An arginine stands out at this binding site, set in a loop next to a lysine and close to a patch of greasy side chains. It belongs to the target, a DUF4440 domain-containing protein from Bacteroidota. Every structure and binding outcome here is computed, and none is measured.

The target sequence: MKNLFFYLTLVIISACSGSSTQEVIDTDLAFSELSASQGMNHAFLTYAHDSAVMLRKNHEPILGSRAMHELFNAPDSSFTLTWKPSYATIAQSGELAYTYGIYTLTAGQDTSFGTYVTIWKKTAQGWRWVLDSGNAGLGIKNQ

The starting binder, a nanobody numbered sequentially along its chain: QVQLQESGGGLVQAGGSLRLSCAASGNSLGLDNMGWYRQAPGKEREFVAAIYFFDFASYADSVKGRFTISRDNAKNTVYLQMNSLKPEDTAVYYCASKQAGYWGQGTQVTVSS

Structure prediction before any mutation:
Amino acid sequence: MKNLFFYLTLVIISACSGSSTQEVIDTDLAFSELSASQGMNHAFLTYAHDSAVMLRKNHEPILGSRAMHELFNAPDSSFTLTWKPSYATIAQSGELAYTYGIYTLTAGQDTSFGTYVTIWKKTAQGWRWVLDSGNAGLGIKNQ
Amino acid sequence: QVQLQESGGGLVQAGGSLRLSCAASGNSLGLDNMGWYRQAPGKEREFVAAIYFFDFASYADSVKGRFTISRDNAKNTVYLQMNSLKPEDTAVYYCASKQAGYWGQGTQVTVSS
């Protein structure tokens, strides 16, 4: 009786888990799928946090919702950007996470690759990206 | 409003090189593609090169290996390095922002044989 009661208490506690690494992976994959289906600009605006920051080569940090709307303001079907997380982790408190991985960019007959990092914050509406950056190329394989 | 200004065109002998610049004014260049297009007399405007998010580049087959597009985000400027120029490269060259469909006025490139 006491051992069975203790086991049932443990199972109940386990059923009340918060945010998970798998939830962050699934969010980043959904972000990539939206980029594939409706374009990079739409996807980035949809998943952006109000305080989002974009880091670009040879540029100061680009800050906030107004700047994101200026950057991603119109559809562009001349290219497709998709990606897959190689890694995800979530803070113990469950409200901050990051993913990194490899992206694929296709434009006409040309395909290229690079690396990315995305930092995520949990909101009432789900995960939203607060910082994004990427670098073209994987080395001598990419031109 | 974004304004695009091309420069660097001119007359060059076949086999020579030119570097075109496209300077953007305003604050909305964005992270998206910028492109170069060209129009020869009596022909339709054709794609030459584009530079995309994360600085990936794409080229028309006729210019691959000879032309290089690049971007300096600190200067809001896109470049087209044109090497091994041929008479068939003679055209007015336009830069464009895909962000809002803005076009420059164009710069003449003339390649003599």

At the start, binder L31 in CDR1 rests on that arginine, target R56, and on L71 and F72. CDR2 lays its aromatics Y52, F53, F54 and F56 across the target, while its D55 pairs with target K57. Each mutant is built on the best design so far, the incumbent, and compared with it.

What is the expected effect of L31F, D55L and S58N on binding? They are expected to diminish it greatly. The changes enlarge the side chain against target R56, L71 and F72, remove the charge facing K57, and replace a serine that hydrogen bonds to D110. The mutant has no reliable pose, so no single change can be blamed. The starting design stays.

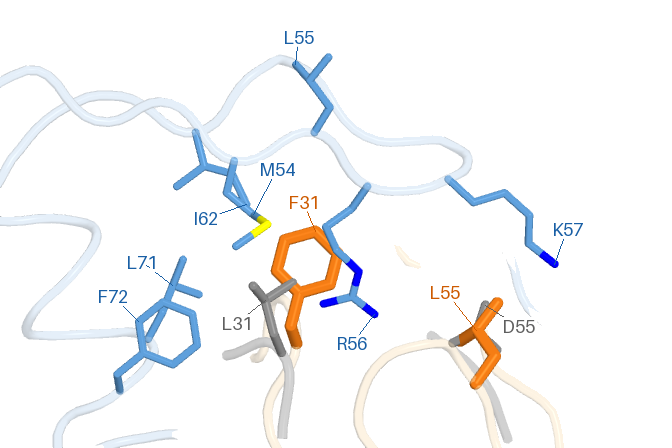
L31F and D55L laid onto the earlier pose near target R56, K57, L71 and F72, with old side chains gray, new ones orange and target residues blue. Throughout, dashed lines are the polar contacts of just the one model drawn; the text follows the consensus of the predictions, so the two can differ.

Is predicted binding worse or better with F53Y and F54V? Far worse. Binder F53 lies on target M40, M54, F72 and L81, and F54 on Y103, S133 and G134. A hydroxyl may be unwelcome in the first, greasy setting, but the model cannot place this mutant with confidence, and the two changes cannot be separated.

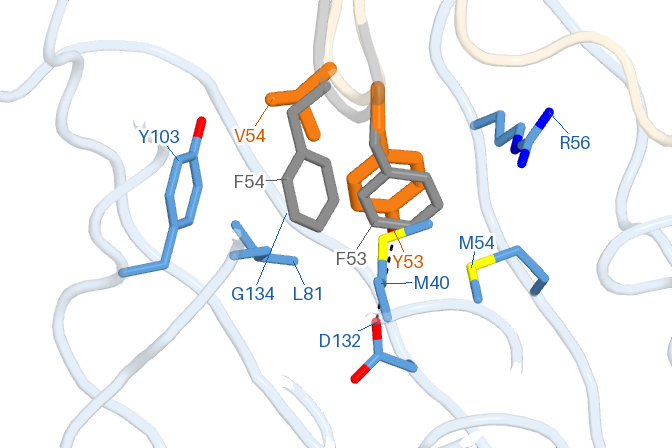
F53Y and F54V near target M40, M54, L81 and Y103.

Do N33T and K98R make modelled binding tighter, looser or the same? Tighter. In CDR1, N33 hydrogen bonds to target D76 and S78, and threonine keeps the bond to D76. In CDR3, residue 98 only grazes the target either way. Binder Y52 gains contact with target S78 and F53 with F79, while F54 leaves S133. The benefit may come from CDR2 settling differently. Both changes enter the incumbent.

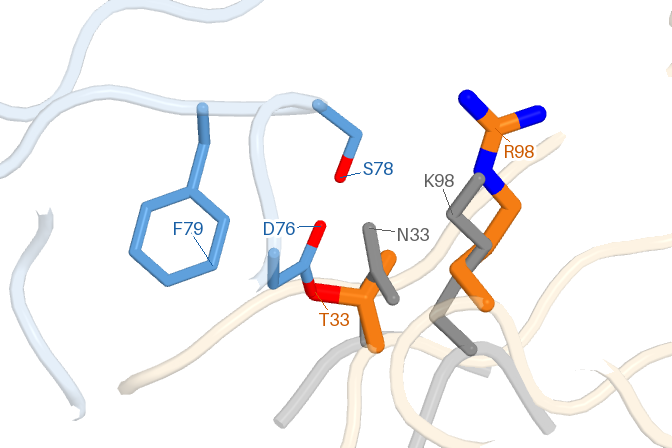
N33T and K98R beside target D76, S78 and F79.

Would Q99D hurt the binder's predicted grip? Yes, it would weaken it. The CDR3 glutamine rests on target D76, whereas aspartate lies against P75 and S78 and hydrogen bonds to S78. However, binder T33 loses its bond to D76, and Y52 leaves S78. A negative charge near the acidic D76 may cost more than the new bonds repay, and the change is dropped.

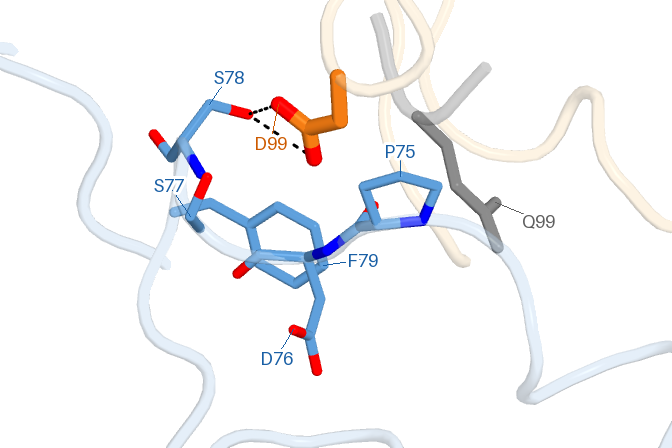
Q99D, with the old binder laid onto the new pose, near target P75, D76 and S78.

What is F54N expected to do to binding? Enhance it. The CDR2 phenylalanine lies on target L81, Y103 and G134, while asparagine hydrogen bonds to Y103 and S112. Binder F53 also gains target R56 and L105, and Q99 bonds to target N73. An amide seems to suit these hydroxyls better than a ring does, and may leave its neighbor more room. F54N is carried forward.

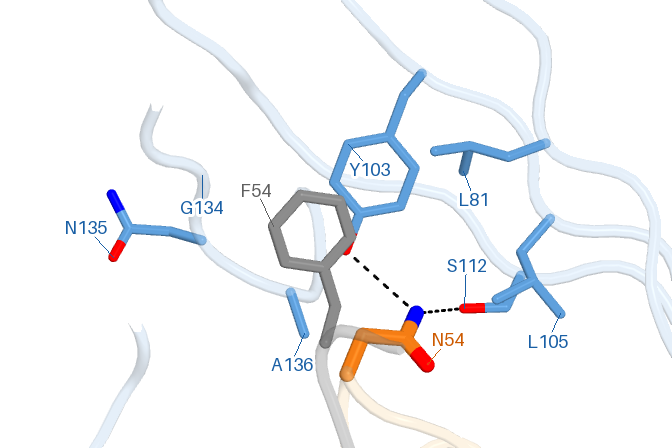
F54N among target L81, Y103, L105 and S112.

Does the model rate binding worse or better with F53M? Much worse. Binder F53 now spans target M40, R56, F79, L81 and L105, but methionine reaches only M40 and L81. The bond from binder Q99 to target N73 also goes. A flexible chain, although hydrophobic, apparently cannot fill this space as a flat ring does. The incumbent keeps F53.

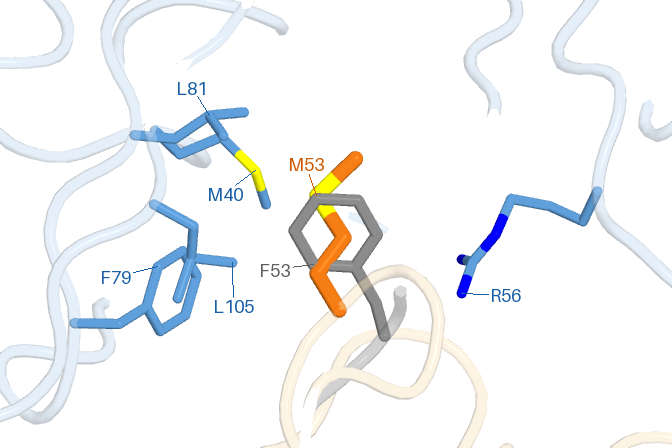
F53M with target M40, R56, F79, L81 and L105.

What is the computed verdict on T33I with Y59H? Far looser. Isoleucine has no hydroxyl to bond to target D76 and leans on F79 instead, while binder F53 loses M40 and F79. Binder residue 59 only brushes target D110 before and after. A new salt bridge from framework K64 to D110 does not compensate. Position 33 is the likelier cause, though this pair cannot prove it, and neither change is kept.

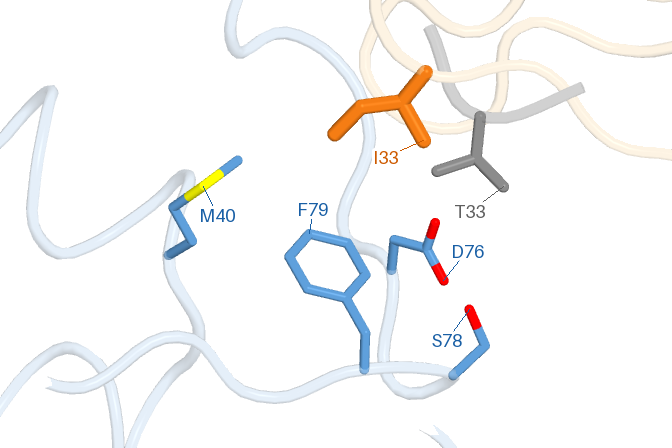
T33I near target M40, D76, S78 and F79.

Would D55Q hurt the modelled grip? Yes, severely. The CDR2 aspartate forms a salt bridge with target K57, and with neutral glutamine no dependable pose emerges. Since the change comes alone, and the earlier mutant carrying leucine here also fares badly, the charge pair probably helps anchor the binder. D55 stays.

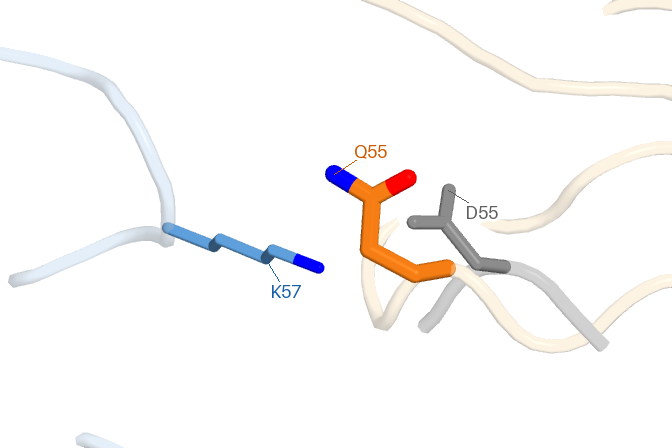
D55Q opposite target K57.

What effect should F56I and Q99F have on binding? They are expected to diminish it sharply. Binder F56 covers target D110 and S112, and Q99 hydrogen bonds to target N73 and the backbone of L71 and A74. Isoleucine offers less flat surface and phenylalanine cannot make those bonds, but without a trustworthy pose the cause stays open. The incumbent stands.

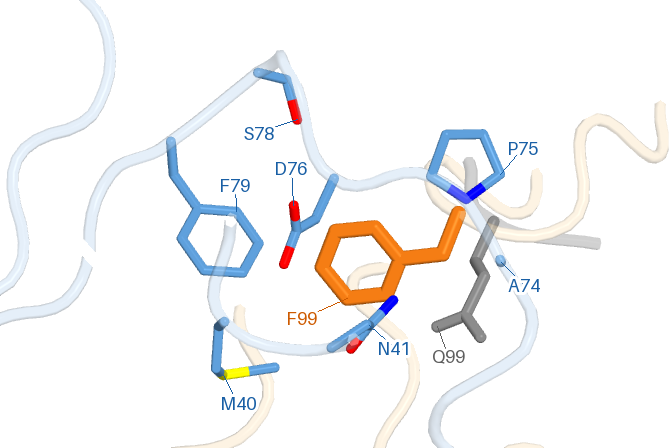
Q99F near target N41, A74, P75 and D76.

Is computed binding worse or better with F53I? Far worse. Of the contacts phenylalanine makes with target M40, R56, F79, L81 and L105, isoleucine retains only M40, and binder Q99 again loses target N73. Taken with methionine, this suggests that the pocket needs the ring's reach and shape as well as its greasiness. F53 remains.

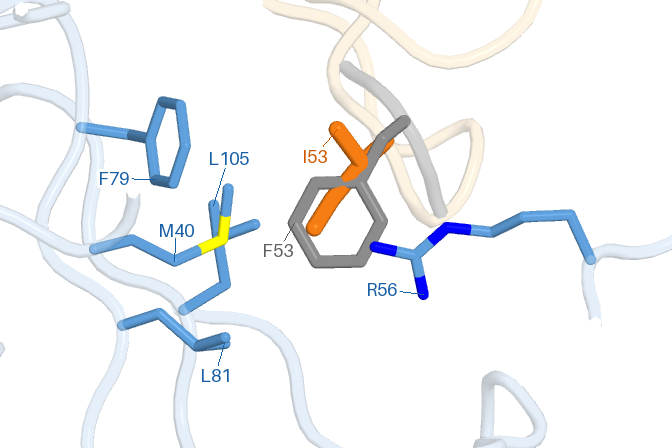
F53I with target M40, R56, F79, L81 and L105.

Is S28R predicted to bind tighter, looser or the same? About the same. Neither serine nor arginine at this CDR1 position keeps a lasting contact with the target, which probably explains why added length and charge matter so little. The incumbent is unchanged.

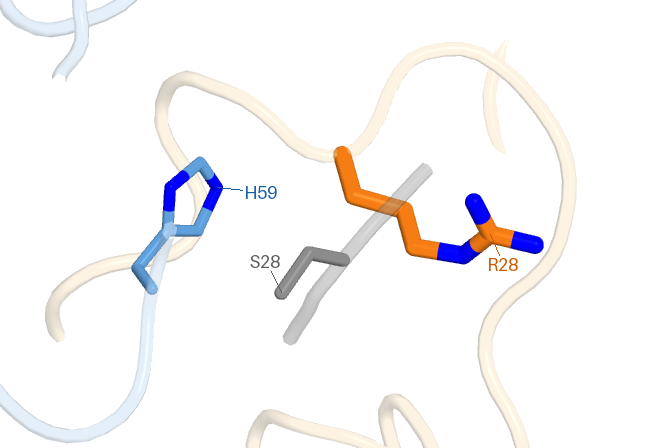
S28R in the vicinity of target H59.

Would G30I, S58R and G101A hurt the predicted grip? No, they would improve it. In CDR1, glycine has no stable contact, but I30 nestles against target R56, H59 and I62. In CDR2, S58 scarcely reaches target D110, whereas arginine forms a salt bridge with it and lies on A107. CDR3 residue 101 stays clear of the target. Binder T33 also adds bonds to target S78 and the D76 region of the loop. New packing and a new charge pair are both plausible causes, and all three changes join the incumbent.

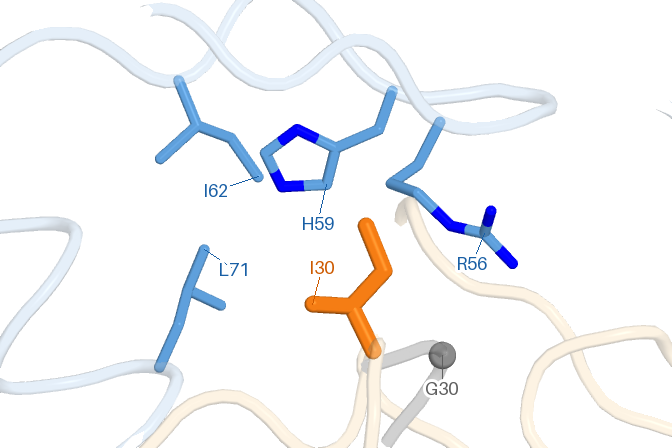
G30I beside target R56, H59, I62 and L71.

What is the expected effect of L31P, T33R and N54S? Greatly diminished binding. Proline gives up leucine's hold on target R56, L71 and F72. Arginine still bonds to target S78 and touches F79, but loses D76. Serine, shorter than asparagine, no longer bonds to target Y103 and S112. Any of these losses could matter, and the mutant is set aside.

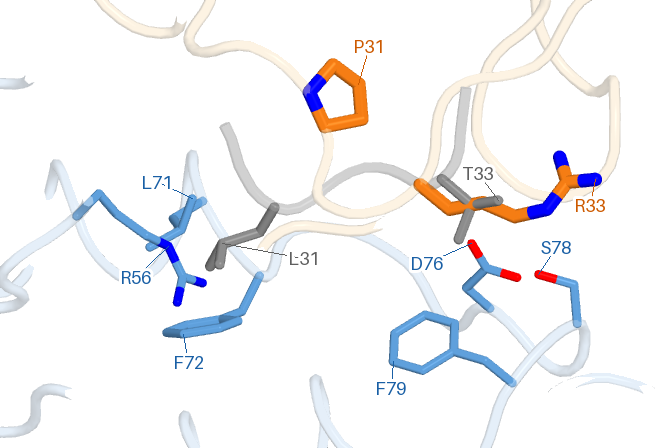
T33R and L31P near target R56, L71, F72, D76 and S78.

Is modelled binding worse or better with N27S, F53K and N54T? Much worse. Binder N27 only skims target N73, but F53 fills the hydrophobic pocket and N54 bonds to target Y103 and S112. Putting lysine's charge into that pocket is a likely problem, although the mutant has no convincing pose to check. None of the changes is kept.

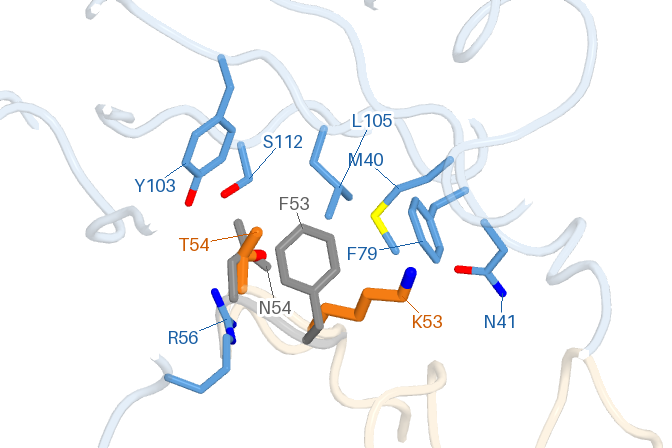
F53K and N54T laid onto the earlier pose near target M40, R56, F79, Y103 and S112.

Are I30L, Y52L and R58K computed to bind tighter, looser or the same? Looser. L30 keeps isoleucine's partners and adds target L71. L52 holds target F79, L105 and A107 but loses tyrosine's contact with S78, and K58 preserves the salt bridge to D110. Framework N73 slips off target H59. So much survives that the contacts do not clearly explain the decline. The incumbent stays.

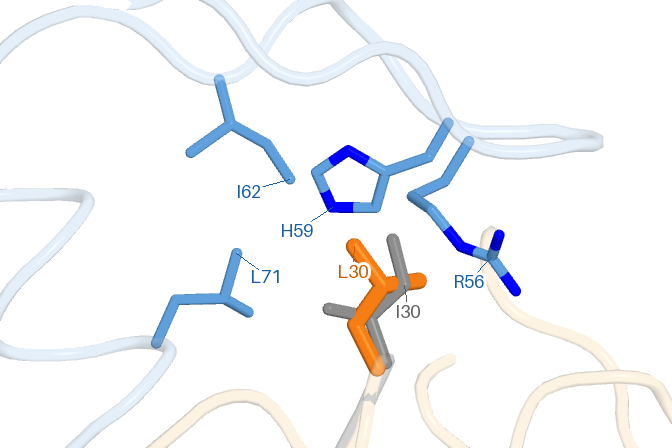
I30L beside target R56, H59, I62 and L71.

Would L31Y hurt the predicted grip? No, it should hold about steady. Tyrosine keeps leucine's contacts with target R56, L71 and F72 and extends to M40 and M54. There seems to be room for a ring, yet touching more of the target brings no clear gain, and the change is not adopted.

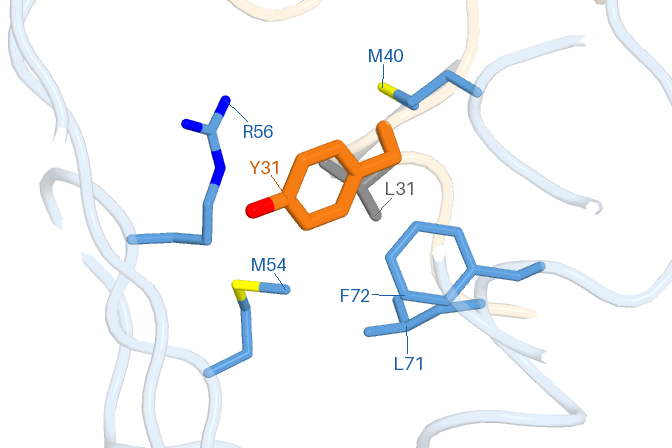
L31Y among target M40, M54, R56, L71 and F72.

What are L31M and Q99G expected to do to binding? Enhance it. Methionine keeps target R56, L71 and F72 and adds M40. In CDR3, Q99 by now rests on target S78, and glycine barely reaches that loop. Binder R58 also settles against target D110. Tyrosine reaches M40 too without benefit, so that contact alone is a poor explanation, and methionine's flexibility or the room left by glycine may contribute. Both changes are carried forward.

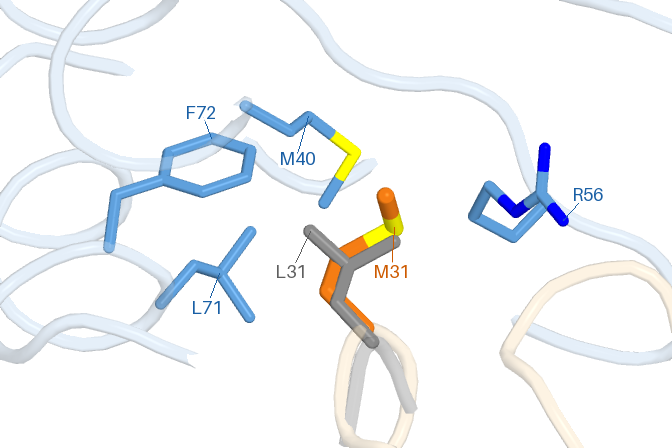
L31M against target M40, R56, L71 and F72.

Is predicted binding worse or better with T33I alone? Far worse. Threonine hydrogen bonds to target D76 and S78, while isoleucine merely touches F79. Binder Y52 loses target S78, F53 loses R56, and R98 loses its bond to the backbone of A74. Both side chains are branched, so the hydroxyl is probably what holds this polar loop in place. T33 stays.

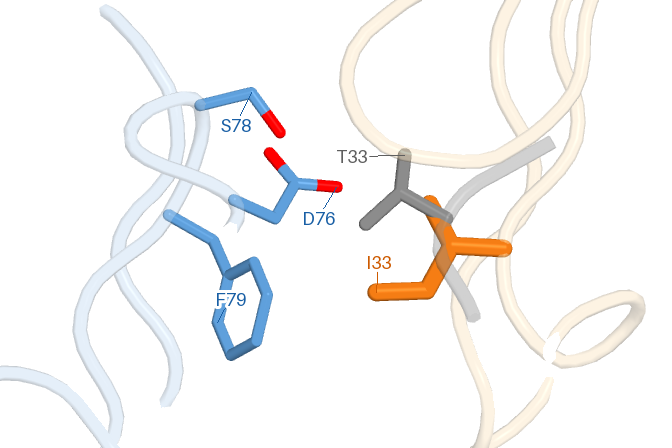
T33I next to target D76, S78 and F79.

The best design overall carries G30I, L31M, N33T, F54N, S58R, K98R, Q99G and G101A. It has a confidently modelled interface and is predicted to bind far better than the start.

Its sequence: QVQLQESGGGLVQAGGSLRLSCAASGNSLIMDTMGWYRQAPGKEREFVAAIYFNDFARYADSVKGRFTISRDNAKNTVYLQMNSLKPEDTAVYYCASRGAAYWGQGTQVTVSS

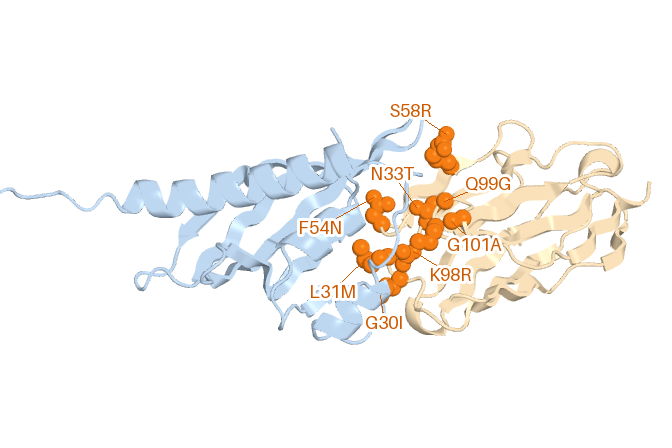
The whole final complex, with the target pale blue, the binder pale orange and side chains that differ from the start as orange spheres.

For this target, the predictions favor a hydrophobic center with well-matched polar groups around it. The center is binder F53, against target M40, R56, F79, L81 and L105, with Y52 alongside. The clearest polar preferences are a negative charge at 55 for target K57, a small hydroxyl at 33 for D76 and S78, and an amide at 54 for Y103 and S112. With less certainty, because these changes arrive in groups, they favor hydrophobic side chains at 30 and 31 around target R56, arginine at 58 for D110, and arginine at 98, which ends up bonding to target N73 and the nearby backbone.

The predictions argue against trading the ring at 53 for an aliphatic chain, neutralizing 55, making 33 greasy, or placing an acid at 99 near target D76.